Side-chain replacements in a minibinder against a bacterial sulfotransferase

This site asks a binder to cover aromatic and aliphatic side chains, spread mostly over loops and helices, while accommodating the histidines, charges and backbone groups among them. Burying nonpolar surface is generally favorable, but a polar group stripped of water needs a new partner. The target is a sulfotransferase family 2 domain-containing protein from Pseudooceanicola nitratireducens.

Target sequence: MPILRIEEKLVYFAHVPKCAGTSVERYLLNASVEMAFHDGQHYKREGRPPWSATSPQHVDKIALDHLFPQALFADGFSVVRHPAKRARSAFHYAQKVYGLKWTGFEAWLRSIGKMDISQHRTFDNHTLPMTAMVPDWIENIFRLEDGEAAIVTYLDTLLGRQSSEPALPRFQTYTPVTSRTLAGRLLSPIRRPKAPELDEGLCRLVFEVYREDYERFGYGWDDPLKGAAHG

Starting binder, with 74 residues and four helices: QFISKSLALYLKKDSPKVVEMFKAKKAKGEMTPEEEKKFKILKEERKKLFSELVKKGLIPKSKFEDLVKFLESN

Structure prediction before any mutation:
């Protein structure tokens, strides 16, 4: 739930997990933007548990609505991603950060899809649909697949500046956690199966689980199969 | 920048759902004295959060009265 202060104006950034939100936040912090509700150390604080299950940047639109009136914000924006690509990234996050084991990507998708996905608040809201994270009043919605130039242009316009290098900072994807024992290393592909390449079956399954995200953000179920939309 | 403890206390264990439940009960006149106390505590935590945001310069002082008015209906 990043809230930007630019002079006397407040701008809401709907930080959707696995949609380059950390890169957007870093770009703004590197520009010395005052930002509330961002904490990269939420799960890393020495000697104490986190204060909440959800990190402050991953707060959903229902919680936002309870905390702040819409009229508080002069503007709002979000970055979204193809739901199938996002779901793969959320699966690997669940394995690395939450220690998800003994579950393949397809089985995991079927498991989270058994309930109302809009209420699936596990894994620091990484399994929530993007439409649960992006308020309905936000009009400035950028698709990650359309490139970062439009995002940087928007951010520079907010800041009244022109960047000489109009690119977002790069961050690495998570790598699977591996055991230090020989037996644990031999079992690693079974304990934390890598998500396979997206095929027609997986793309259709993600579409069934996250249908509203396709409709709202203008994605096609088969976009990842077309070669030009891989991100 | 993180504004920490007041947000964390508000987000702890379904606080948004609890607030919606209390709003519905209050509208029906069905609140117990214990529930009224808990609802007041959740409102005071949001007010502390707003005060912390203004103190840290993350929200303009000119917005504080609008936020307090927001709490009157929520």
């Amino acid at each position: 739930m990043p809230i930007l202060r630019i002079e006397e104006k407040l701008v809401y950034f709907a930080h959707v997990p696995k949609c380059a939100g950390t890169s957007v936040e870093r770009y703004l912090l590197n520009a010395s933007v005052e930002m509330a509700f961002h904490d990269g150390q939420h799960y890393k604080r020495e000697g104490r548990p986190p204060w909440s299950a959800t990190s402050p940047q991953h707060v959903d639109k229902i919680a936002l609505d309870h905390l702040f009136p819409q009229a508080l914000f002069a503007d709002g924006f979000s970055v979204v991603r193809h739901p199938a690509k996002r779901a793969r990234s959320a699966f690997h996050y669940a394995q690395k950060v939450y220690g998800l084991k003994w579950t393949g990507f397809e089985a995991w998708l079927r498991s989270i899809g058994k309930m109302d996905i809009s209420q699936h608040r596990t894994f620091d809201n990484h399994t929530l649909p993007m439409t649960a994270m992006v308020p309905d009043w936000i009009e400035n919605i950028f698709r990650l697949e359309d490139g970062e130039a439009a995002i940087v242009t928007y951010l520079d316009t907010l800041l009244g500046r022109q960047s000489s290098e109009p690119a977002l900072p790069r961050f690495q994807t998570y790598t699977p956690v591996t055991s230090r024992t020989l037996a644990g290393r031999l079992l690693s592909p079974i304990r934390r199966p890598k998500a396979p390449e997206l095929d027609e079956g997986l793309c259709r399954l993600v579409f069934e689980v996250y249908r509203e995200d396709y409709e709202r953000f203008g994605y096609g179920w088969d976009d990842p199969l077309k070669g030009a939309a891989h991100g | 920048q993180f504004i920490s403890k007041s947000l964390a206390l508000y987000l702890k264990k379904d606080s948004p759902k609890v607030v919606e439940m209390f709003k519905a009960k209050k509208a029906k006149g069905e609140m117990t004295p214990e529930e009224e106390k808990k609802f007041k505590i959740l409102k005071e935590e949001r007010k502390k959060l707003f005060s912390e945001l203004v103190k840290k310069g993350l929200i303009p002082k000119s917005k504080f009265e609008d936020l307090v008015k927001f709490l009157e209906s929520n």

All structures and binding effects here come from computation, not experiment. A script chooses the replacements and makes each mutant from the current lead, initially the starting binder. Replaced positions always belong to the binder.

1. F to W at position 70 enlarges a helix 4 ring that rests on target H66, L67, F68 and P69. Predicted affinity is about the same, and the current lead stays. W70 keeps these contacts except the histidine, so the extra ring area appears to add little.

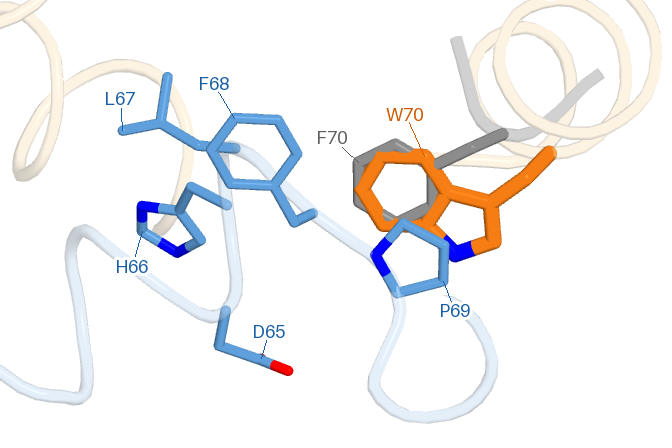
F to W at position 70, with the old side chain gray, the new one orange and target H66, L67, F68 and P69 blue. Only one of the repeated predictions is pictured each time, with dashes for its possible hydrogen bonds; the description keeps to bonds found in a majority of the models.

2. L to Y at position 49 changes a helix 3 residue lying against target F37. The mutant is a far poorer predicted binder and is dropped. It cannot be placed reliably on the target; perhaps a rigid, polar-tipped ring does not fit where leucine does.

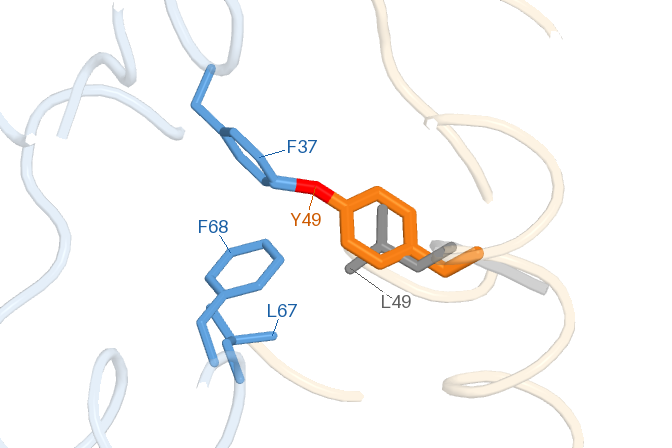
L to Y at position 49, with target F37, L67 and F68.

3. This mutant combines Y to L at position 10, P to E at position 16 and L to F at position 67. The old residues touch, respectively, target H66 and L67, A63 and H66, and P69 and L72. A large predicted loss rules it out. No dependable complex emerges, and the cause cannot be assigned to one replacement.

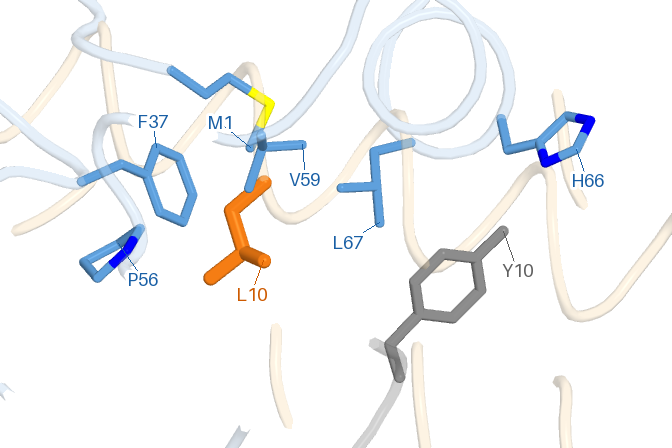
Y to L at position 10, with target F37, V59, H66 and L67.

4. Y to K at position 10 comes with L to A at position 67 and F to M at position 70. Together the old residues cover target H66 through P69, plus L72. The set is expected to reduce affinity sharply and is discarded. The binding geometry is uncertain, though removing so much nonpolar surface is a plausible cause.

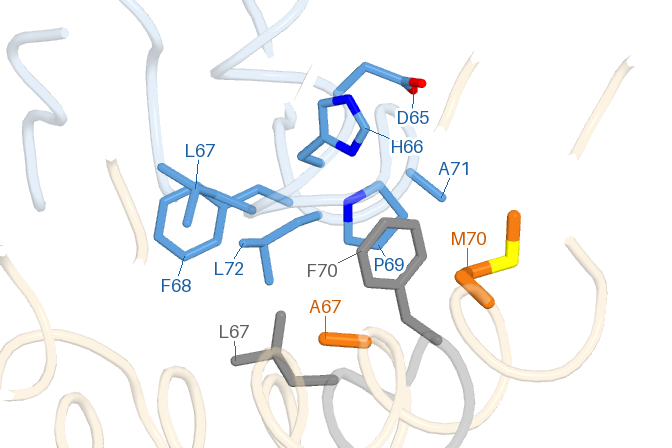
F to M at position 70 and L to A at position 67, with target H66 through P69 and L72.

5. The replacements are F to L at position 2, L to K at position 7 and P to K at position 60. Binder F2 grazes target F37 and H38, L7 meets target F37 and P56, and P60 meets target R5, E8 and L10. The mutant is expected to be a much weaker binder and is dropped. Its placement is unresolved; charges at former packing positions may be costly.

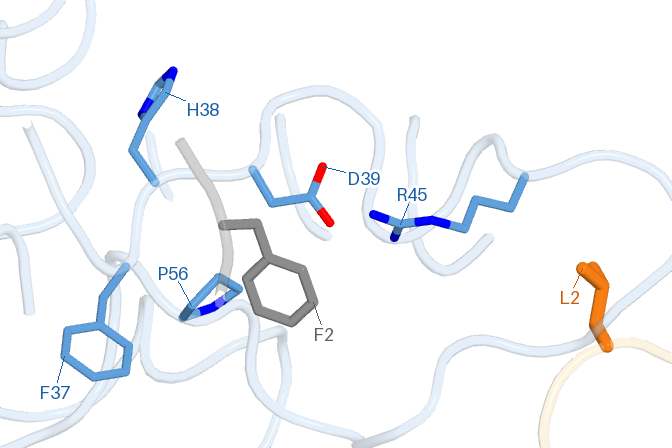
F to L at position 2, with target F37, H38 and D39.

6. K to Y at position 63 alters a helix 4 contact with target L72. The predicted loss is large, so lysine stays. With no reliable complex to inspect, one guess is that its flexible chain and positive charge suit a spot near target L72 and E8.

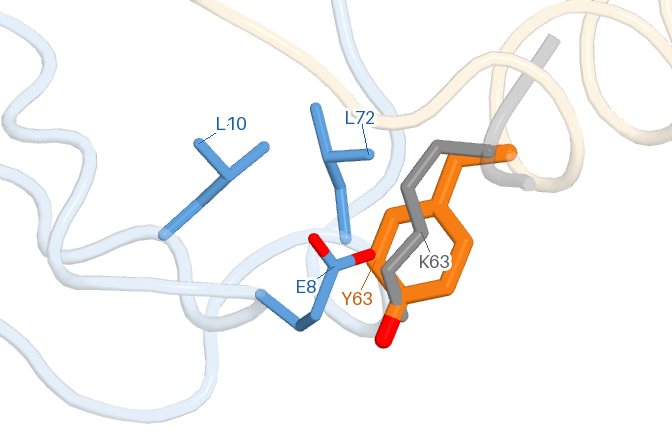
K to Y at position 63, with target E8, L10 and L72.

7. F to R at position 2 puts a charge on the loop residue that brushes target F37 and H38. Predicted binding hardly changes, and the current lead stands. R2 finds no lasting partner, suggesting that the original ring contributes little in this design.

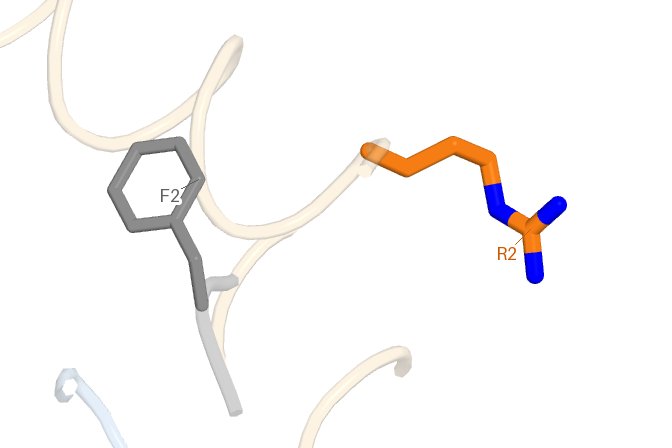
F to R at position 2, with no target residue near enough to draw.

8. Y to F at position 10, P to I at position 16 and F to W at position 70 are combined. All three old residues touch target H66, among other neighbors, and P16 hydrogen-bonds to it through its backbone. This is a better predicted binder and becomes the current lead. F10 still covers target H66 and L67, I16 touches target A63, and W70 lies on target L67, F68 and P69. Target L67 gains binder L7 as a partner and loses F50, while binder Q1 loses its backbone bond to target M35. Greater nonpolar character may help, but no single replacement can be credited, and W70 alone is neutral in mutant 1.

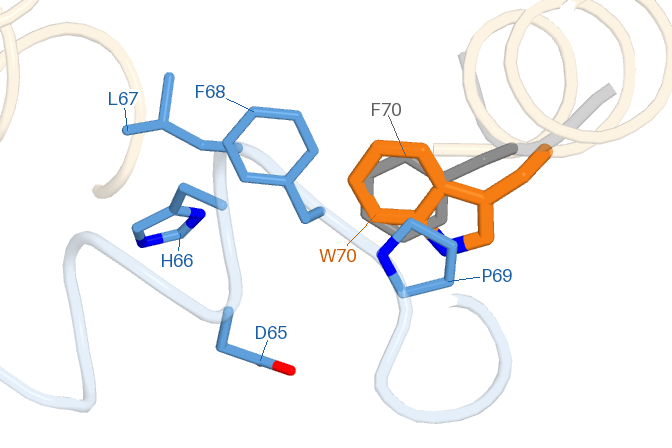
F to W at position 70, with target L67, F68 and P69.

9. L to I at position 11 moves the branch point of a helix 1 side chain touching target V59. It is expected to reduce affinity and is not kept. I11 meets target S52 instead, and binder I3 loses target D39 and W51. Branching next to the backbone probably spoils the local fit.

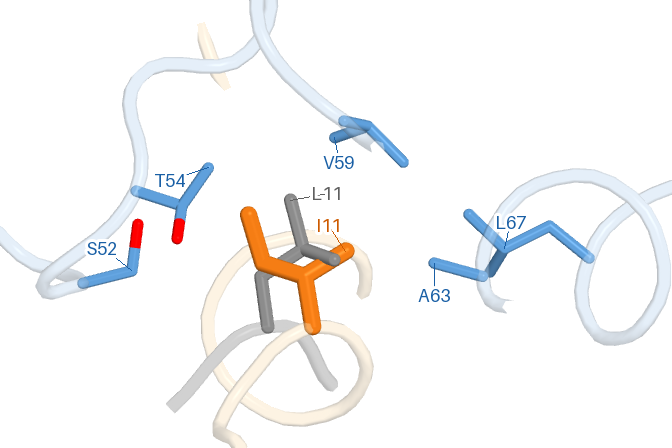
L to I at position 11, with target S52 and V59.

10. This mutant carries F to V at position 10, L to I at position 11 and L to E at position 67. The old residues contact, respectively, target H66 and L67, V59, and P69 and L72. It is a much poorer predicted binder and is set aside. No trustworthy arrangement is found; a lost ring and a new charge may compound the cost of I11.

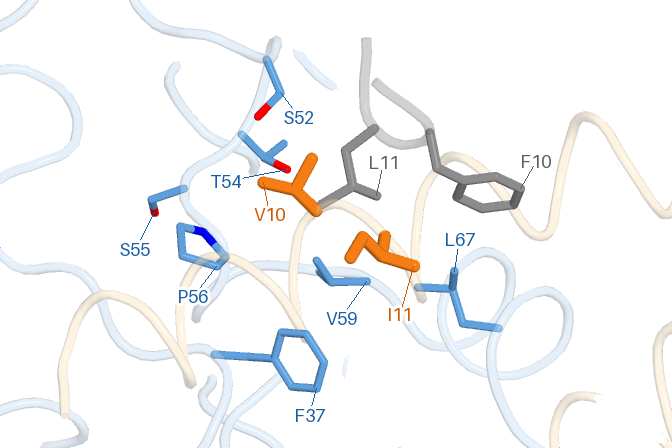
L to I at position 11 and F to V at position 10, with target F37, V59 and L67.

11. K to D at position 63 shortens the side chain on target L72 and reverses its charge. A large predicted loss leaves the current lead in place. The binder sits differently, and D63 has no stable contact. As with tyrosine, the loss of lysine's flexible reach or positive charge may be responsible.

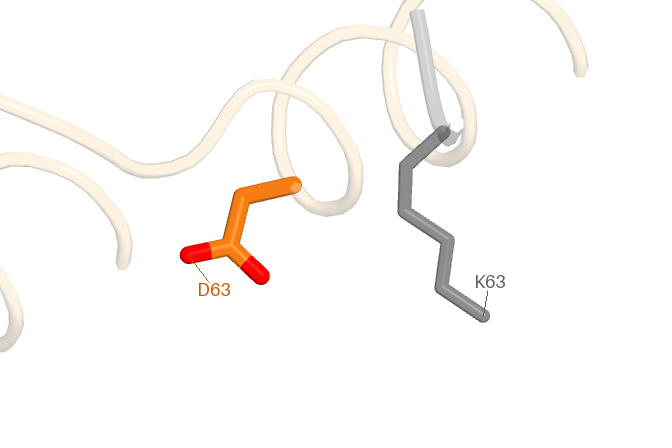
K to D at position 63, with no target residue within drawing distance.

12. L to I at position 58 reshapes a loop residue resting on target A36. The mutant is expected to be a far weaker binder and is dropped. The binder shifts: I58 meets target R5 and L10, binder L11 and I16 gain partners, and binder I3 and L7 lose some. Leucine's shape seems to help align the whole interface.

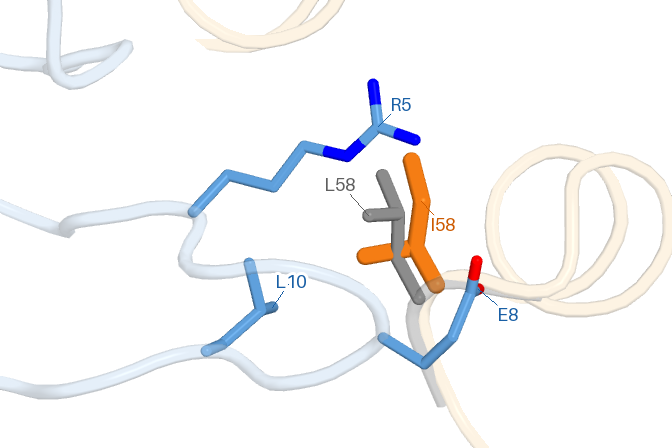
L to I at position 58, with target R5, E8 and L10.

13. Three rings are introduced: L to Y at position 7, K to F at position 13 and L to F at position 53. Binder L7 touches target F37 and L67, K13 has no regular partner, and L53 touches target F37 and F68. The predicted loss is large, and none is retained. In a shifted complex, Y7 makes no lasting contact, F13 reaches target L67, and F53 keeps only target F37. The leucine sites may be too tight for rings, though the effects are not separated.

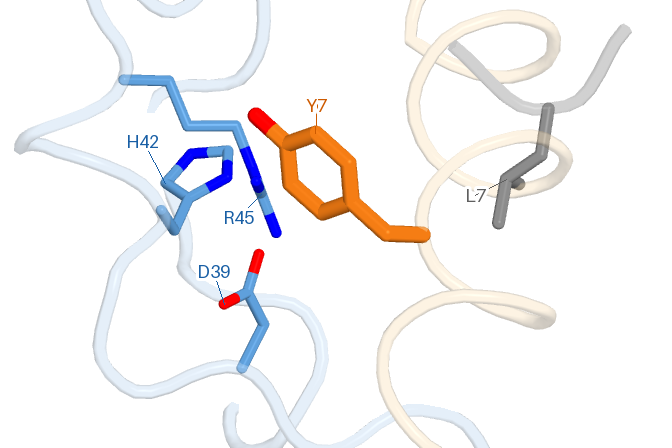
L to Y at position 7, with target D39, H42 and R45.

14. E to F at position 20, L to Y at position 49 and L to K at position 58 alter contacts with target H66, F37 and A36, respectively. The combination is expected to reduce affinity greatly and is discarded. Its geometry is unresolved. Y49 is damaging alone, so little can be learned about the other two.

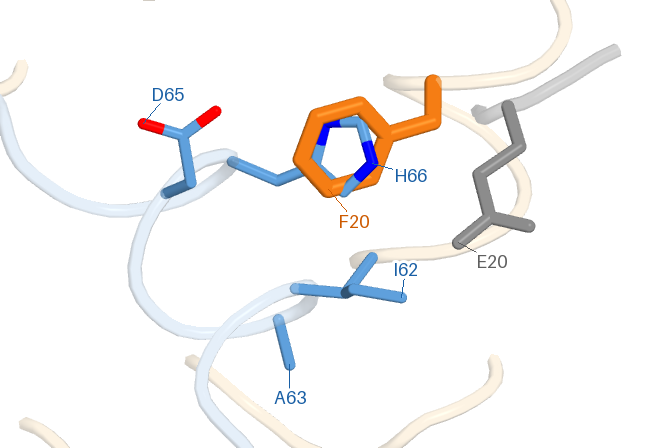
E to F at position 20, with target I62, A63, D65 and H66.

15. L to T at position 11 makes the residue on target V59 smaller and more polar. The result is a far poorer predicted binder, so leucine remains. The complex cannot be modelled reliably. Threonine branches early, like isoleucine, and offers less nonpolar surface, which could explain the larger loss.

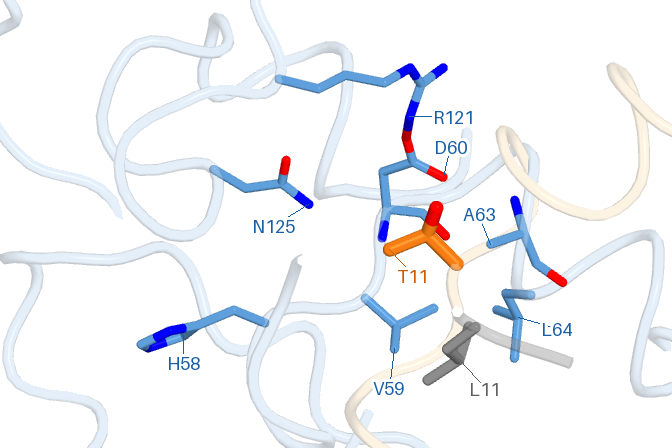
L to T at position 11, with target V59, D60 and A63.

16. F to Y at position 50 adds a hydroxyl to a helix 3 ring lying on target F68. This is expected to enhance affinity, and the mutant becomes the current lead. Y50 keeps that contact, rests against target L67 and hydrogen-bonds to its backbone. The gain likely comes from satisfying a backbone polar group while preserving aromatic packing.

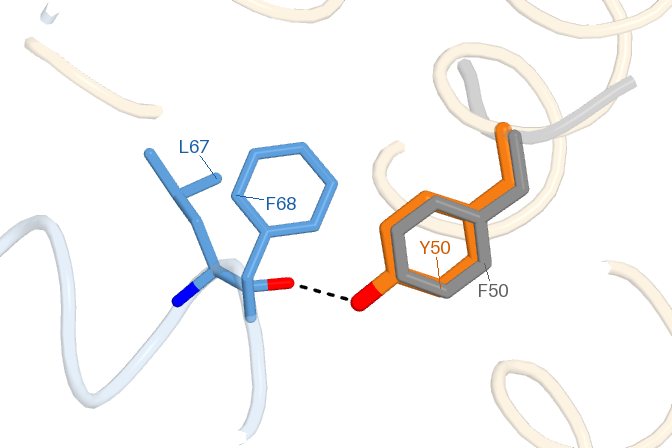
F to Y at position 50, with target L67 and F68.

17. K to P at position 13 changes a loop residue with no persistent target contact. A predicted gain makes this the current lead. P13 only skims target A53, but binder Q1 now hydrogen-bonds to the backbone of target G40, L7 meets target W51, and A8 meets target S52. Proline's own contact explains little; it may stiffen the loop and help seat helix 1.

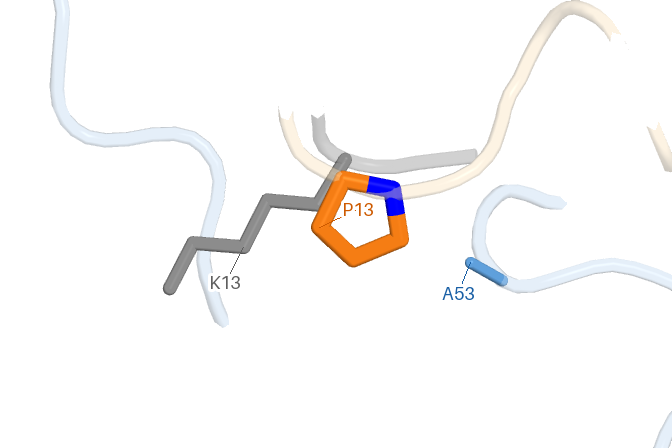
K to P at position 13, with target A53.

Mutant 17 is the best design overall and a far better predicted binder than the start. It carries F10, P13, I16, Y50 and W70.

Final sequence: QFISKSLALFLKPDSIKVVEMFKAKKAKGEMTPEEEKKFKILKEERKKLYSELVKKGLIPKSKFEDLVKWLESN

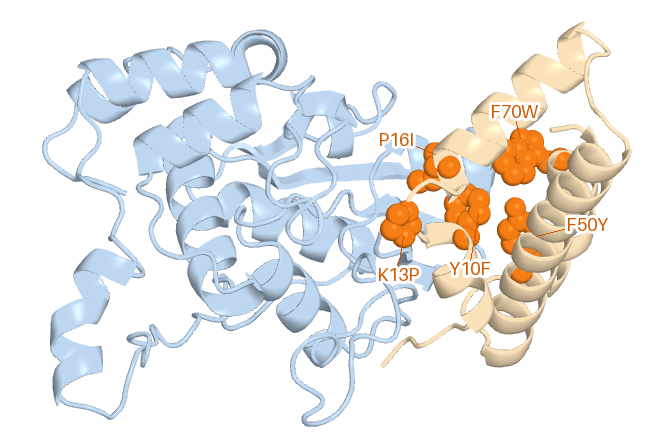
The final complex, with the target pale blue, the binder pale orange and side chains that differ from the start as orange spheres.

The predictions favor a closely fitted nonpolar face with well-placed hydrogen bonds. Around target H66 through P69, they favor aromatic binder residues F10, Y50 and W70, with binder R46 and Y50 bonding to the target backbone and K23 to target H66. Target F37 is covered by binder leucines 7, 49 and 53, target A63 by I16, and target P69 and L72 by binder L67. Single replacements support leucine at binder positions 11, 49 and 58, tyrosine at 50, lysine at 63 and proline at 13. The preferences at binder positions 7, 10, 16, 53 and 67 rest on combined replacements and are less certain.

The predictions argue against early-branching side chains at binder positions 11 and 58, tyrosine at 49, and tyrosine or aspartate at 63. More tentatively, they disfavor new charges at nonpolar contacts. Shape appears to matter alongside hydrophobicity, since even exchanging leucine for its isomer can bring a large predicted loss.